A helical minibinder against ribosome maturation factor RimM

The starting design was a minibinder of 79 residues that laid its third and fourth helices against ribosome maturation factor RimM from Bacteroidales. All structures and binding outcomes here were computed predictions, and none was measured in an experiment.

Target sequence: MITSNEIAPVGKVIKSHGFNGELAIACNADFNMEACDYFVFDIEGIFVPFFIAEYRFKDSTTTIVRFDGIINETAAREFFGKTVYVKKELLNETIKTEVSLEYFVGFSVETQQGNLGTVDNVDDSTANTLLIVGDKLIPINESLIDDIDHDKRILYMNLPEGLLDL

Starting binder: SYIDVFREMLYMSDEELEEALAEIKEMAKNMSKEEKRELLRSIKRLHRELEEAGEEDEEVLDNLYRIFQNIVRIVRASQ

Along helix 4, the binder's Y65, F68, Q69 and V72 covered a nonpolar strand surface formed by target I43, I46, V48, P49 and F50. At one end, binder H47, E51, L61 and L64 gathered around the target's first residue, M1. At the other, binder K44 and R76 made salt bridges to target E44 in a loop, while binder R73 paired with target E78 in a helix. This design served as the first baseline.

Mutant 1. With R76I in place, the binder was predicted to underperform the baseline. The helix 4 arginine had bridged to target E44, despite lying near the like charge of target K82. Isoleucine merely rested against target E78, and the salt bridge from binder R73 also disappeared. Lost charge pairing was the likely cost, and R76 was retained.

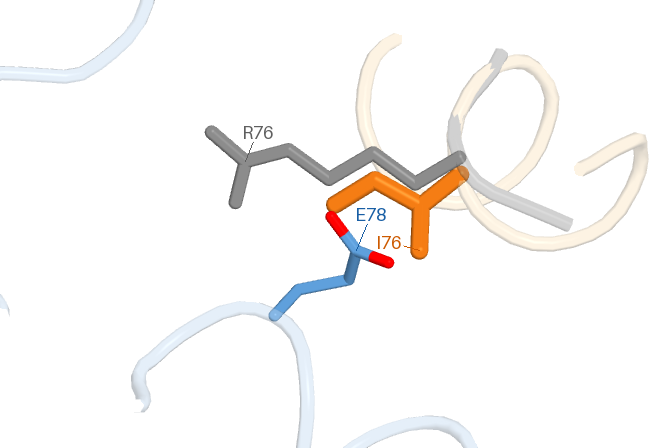
R76I beside target E78, with the old binder laid onto the new pose, the old side chain in gray, the new in orange and the target in blue. Each close-up shows one of several predicted models, with close polar atoms joined by dashes; the text goes by what most predictions agree on, which may be fewer bonds.

Mutant 2. For K44A+F68W, the computed verdict was a severely impaired binder. K44 on helix 3 had held target E44 by both side chain and backbone, and F68 had lain over target I43, E44, I46 and V48. The mutant could not be placed reliably, so the effects of removing the charge and enlarging the ring could not be separated. Neither mutation was kept.

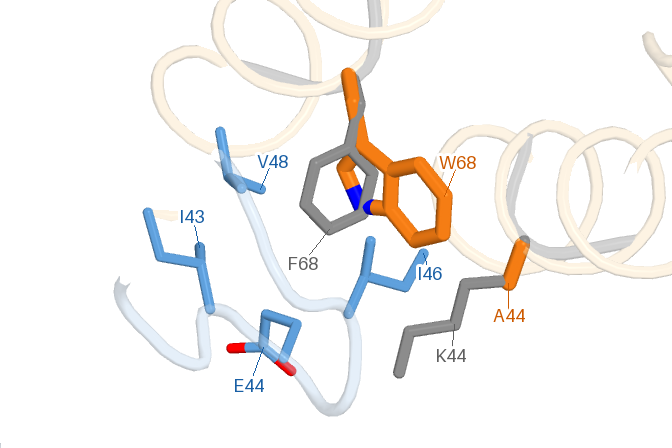
K44A+F68W laid onto the earlier design's pose, with target I43, E44, I46 and V48.

Mutant 3. Set against the baseline, Q69F showed superior predicted binding. The glutamine on helix 4 had touched only target F50, whereas phenylalanine also reached target I43, I70, E78 and F79. The ring appeared to fill a largely hydrophobic pocket poorly suited to an amide. Nearby, binder R76 took over from R73 in bridging to target E78. This mutant became the baseline.

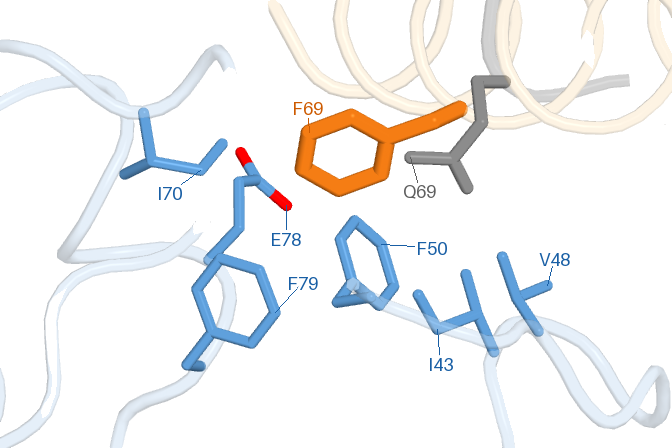
Q69F among target I43, V48, F50, I70, E78 and F79.

Mutant 4. Carrying L61K+L64F, the binder was expected to outbind the baseline. On helix 4, L64 had only grazed target M1, but phenylalanine settled against it, and lysine preserved the contact made by L61. Binder L50 and Y65 also gained contact with M1, and Y65 formed a hydrogen bond to the backbone of target I2. Closer enclosure of the flexible, nonpolar methionine plausibly helped, although neither mutation was tested alone. Both were carried forward.

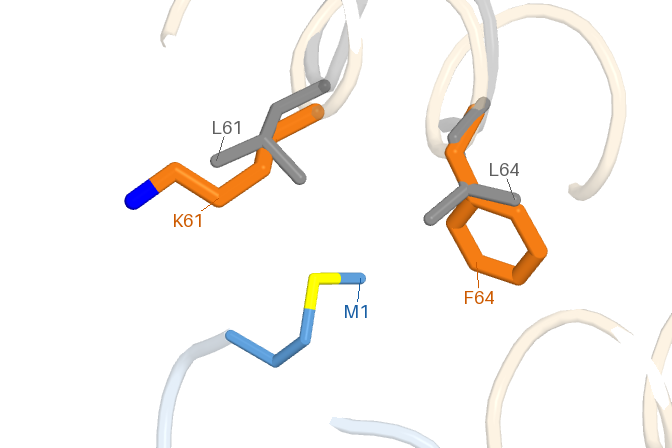
L61K+L64F beside target M1.

Mutant 5. The prediction for E18D+E59R was an equivalent binder. Position 18 on helix 2 and position 59 on helix 4 made no lasting contact with the target before or after, consistent with the tolerance of even a charge reversal. The baseline was unchanged.

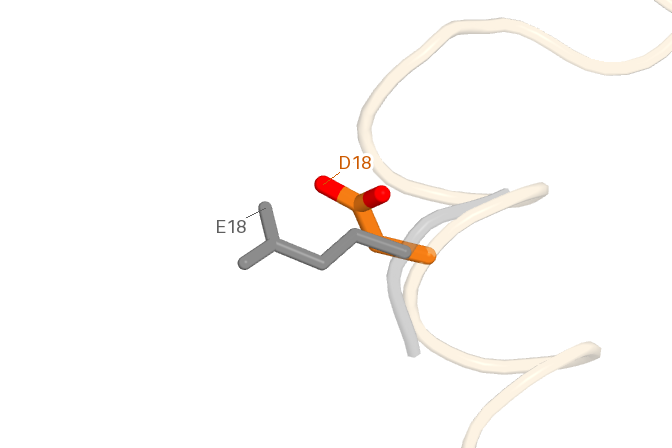
E18D, with no target residue near enough to draw.

Mutant 6. When E8S+N30G+K36P+S42L was compared with the baseline, its modelled binding was better. Position 8 lay on helix 1, position 30 on helix 2, and positions 36 and 42 on helix 3. None engaged the target steadily in either form, so the contacts did not explain the gain, and no single mutation could be credited. All four entered the baseline.

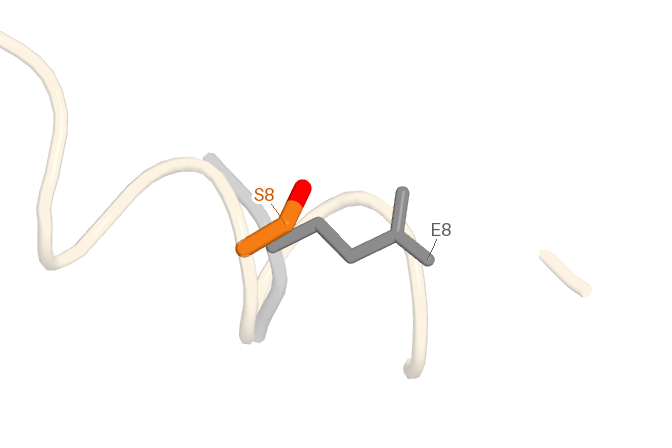
E8S, with no target residue within drawing range.

Mutant 7. With H47L+R76K, predicted binding fell far below the baseline. Leucine on helix 3 preserved the histidine's contacts with target M1 and I46. R76 had bridged both target E44 and E78, but lysine kept only E78 and sat near the positive charge of target K82. Arginine's longer reach and broad charged group probably suited the two acids better, though a cost from H47L could not be excluded. The pair was dropped.

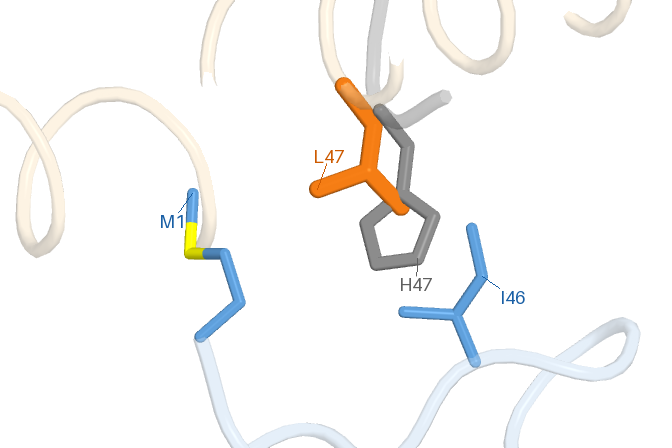
H47L beside target M1 and I46.

Mutant 8. H47F+Y65F was judged a weaker binder in the prediction. Both phenylalanines retained the nonpolar contacts of the residues they replaced, but removing the tyrosine hydroxyl ended the hydrogen bond to the backbone of target I2. Binder E51 and F64 also lost contact with target M1. A looser hold on the target's amino terminus was a reasonable explanation, with either mutation possibly contributing. The baseline stood.

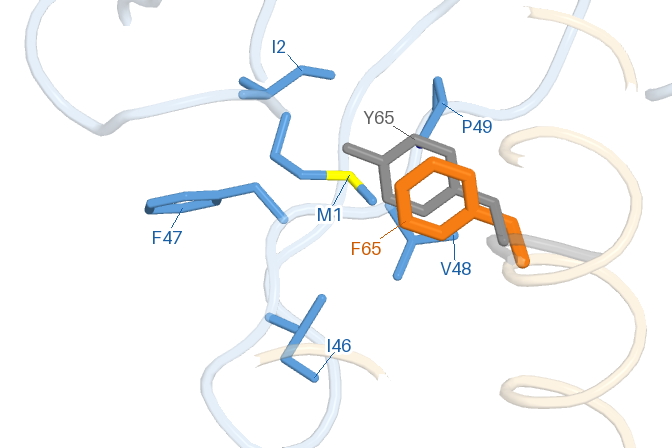
Y65F with target M1, I2, I46, F47, V48 and P49.

Mutant 9. Against the baseline, the computed binding of E51N+E55K was inferior. Asparagine on helix 3 still touched target M1, while loop residue 55 gave up its marginal contact there, and binder L50 lost its contact with M1 as well. Disturbed packing around the methionine or the shift in charge may have mattered, but these small contact changes did not settle the cause. Neither mutation was adopted.

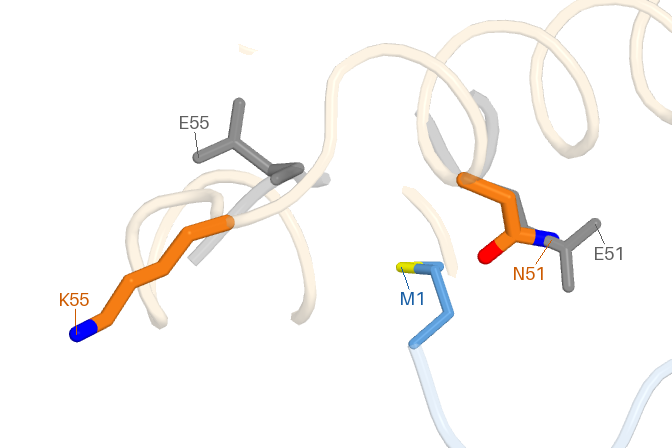
E51N+E55K near target M1.

Mutant 10. With D14N+E18D+K61A+R73Q in place, the binder was predicted to match the baseline. The first two mutations lay on helix 2, outside the interface. On helix 4, alanine kept only a trace of the lysine's contact with target M1, and glutamine exchanged the arginine's contact with target A75 for a hydrogen bond to target E78. Binder H47 and E51 lost M1, while binder F64 gained target I46. These changes may have balanced or mattered little, and the baseline was retained.

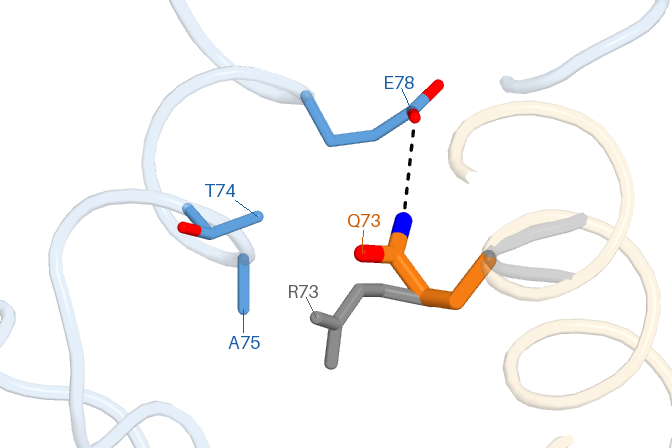
R73Q beside target T74, A75 and E78.

Mutant 11. For K44L+F69I, the modelled result was a much poorer binder. Leucine touched target I46 but could supply neither the salt bridge nor the backbone hydrogen bond to target E44. Isoleucine met target I43, V48 and F50, yet no longer reached I70, E78 or F79. A polar anchor and the filling of the pocket thus seemed to suffer together, in unknown proportions. Both mutations were discarded.

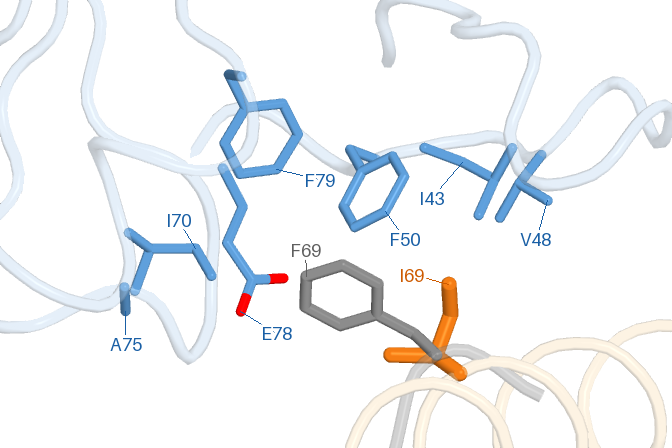
F69I among target I43, V48, F50, I70, A75, E78 and F79.

Mutant 12. Compared with the baseline, L50Y+V72K had far inferior predicted binding. Binder L50 on helix 3 had touched target M1, and V72 on helix 4 had rested on target I43. No dependable arrangement emerged for the mutant. A charge facing the nonpolar strand or a bulky ring crowding the methionine could have been responsible, and neither was kept.

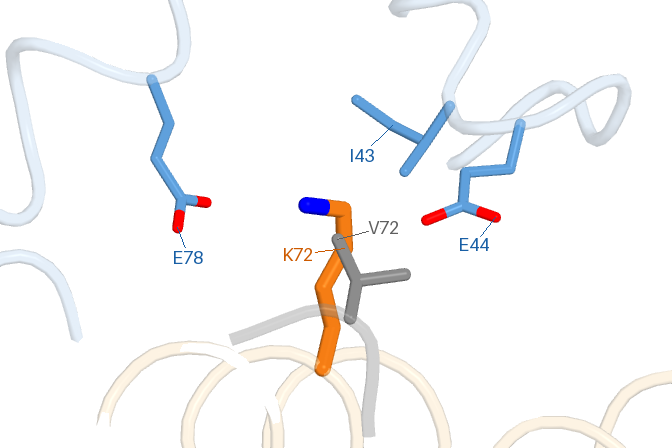
V72K with target I43, E44 and E78.

Mutant 13. Bearing L40Y, the binder was expected to fall well short of the baseline. The helix 3 leucine had leaned on target E44. Tyrosine kept that contact and added a hydrogen bond, but binder K44 lost its salt bridge to the same glutamate, and binder R76 came near target K82. The new bond apparently displaced a more valuable charge pair, so leucine remained.

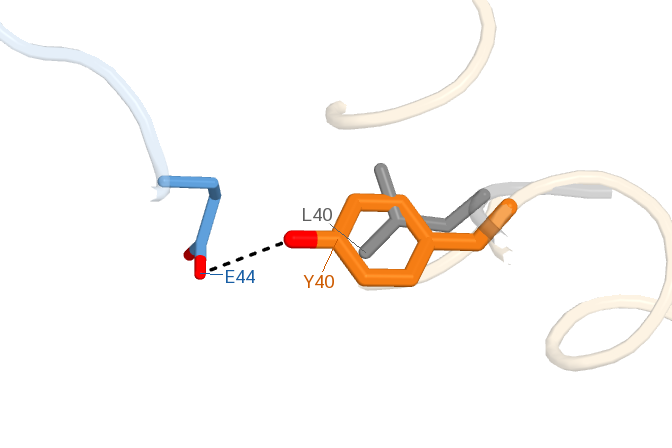
L40Y beside target E44.

Mutant 14. The computed verdict on K44W+Y65R was a greatly impaired binder. The pose shifted, with tryptophan lying on target I43, F50 and F79, where lysine had instead held target E44. Arginine gave up the tyrosine's contacts with target M1, I2, V48 and P49 for I46 and the backbone of E44. The new contacts seemed a poor substitute for the old, and the baseline stood.

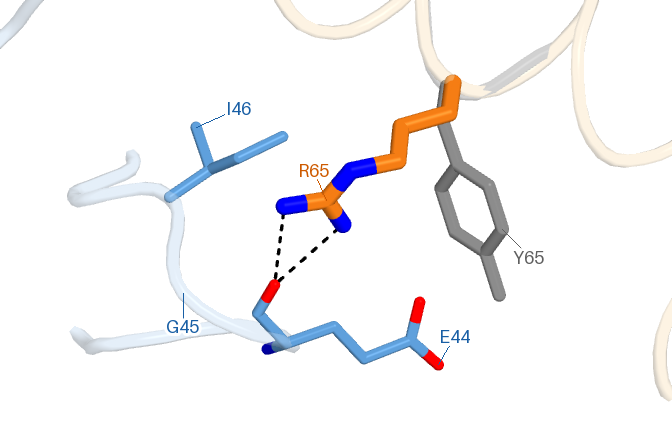
Y65R with target E44, G45 and I46, the old binder laid onto the new pose.

Mutant 15. Set beside the baseline, F64G+Y65W was far worse in predicted binding. F64 and Y65 had jointly covered target M1, with Y65 also engaging target I2, V48 and P49, but the mutant's placement was too uncertain to assign contacts. Glycine removed a ring and may have destabilized helix 4, while tryptophan added bulk and lacked the hydroxyl. Neither was carried forward.

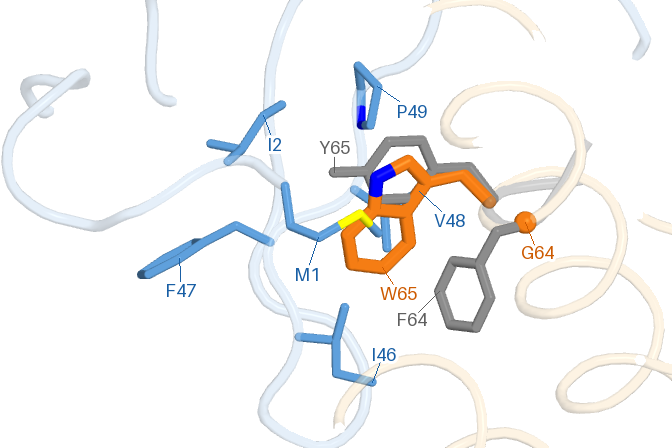
F64G+Y65W laid onto the earlier design's pose, with target M1, I2, I46, F47, V48 and P49.

Mutant 16. With R73M in place, modelled binding was about level with the baseline. Methionine kept the arginine's contact with target A75 and also touched target E78. Because R73 no longer formed a salt bridge in the baseline, its charge was probably dispensable. The baseline was left as it was.

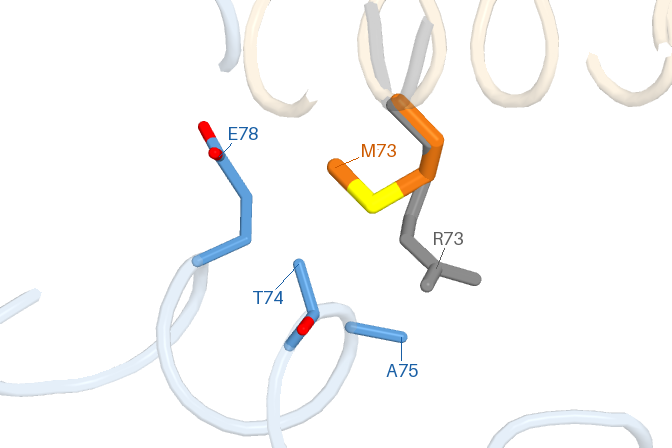
R73M beside target T74, A75 and E78.

The best design overall was mutant 6, which combined Q69F, L61K+L64F and E8S+N30G+K36P+S42L. It was predicted to bind far better than the starting design, through a confidently modelled interface.

Final binder: SYIDVFRSMLYMSDEELEEALAEIKEMAKGMSKEEPRELLRLIKRLHRELEEAGEEDEEVKDNFYRIFFNIVRIVRASQ

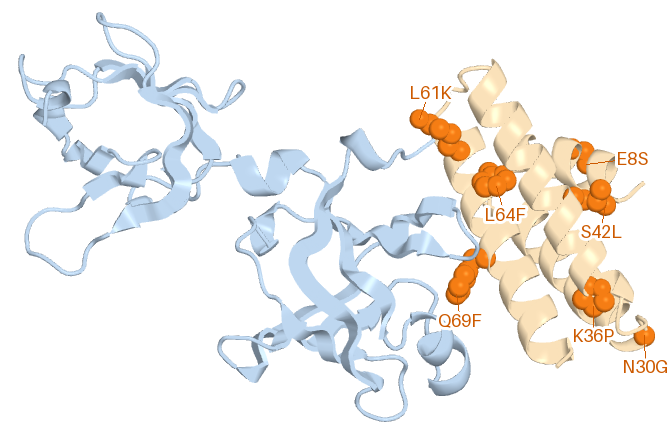
The whole final complex, with the target in pale blue, the binder in pale orange and side chains that differ from the start as orange spheres.

The predictions favored a nonpolar centre on binder helix 4, with F68 and V72 over the target strands and phenylalanine at position 69 in the pocket lined by target I43, F50, I70 and F79. At one end they favored enclosing target M1 with binder H47, L50, E51, F64 and Y65, the tyrosine also bonding to the backbone of target I2. At the other they favored positive charge, with binder K44 on target E44, leucine beside it at position 40, and binder R76 spanning target E44 and E78. Binder positions 61 and 73 tolerated replacement. The changes to avoid, inferred largely from combined mutations, were those that broke a salt bridge to target E44, shrank the pocket residue, put charge against target I43 or loosened the hold on the target's amino terminus.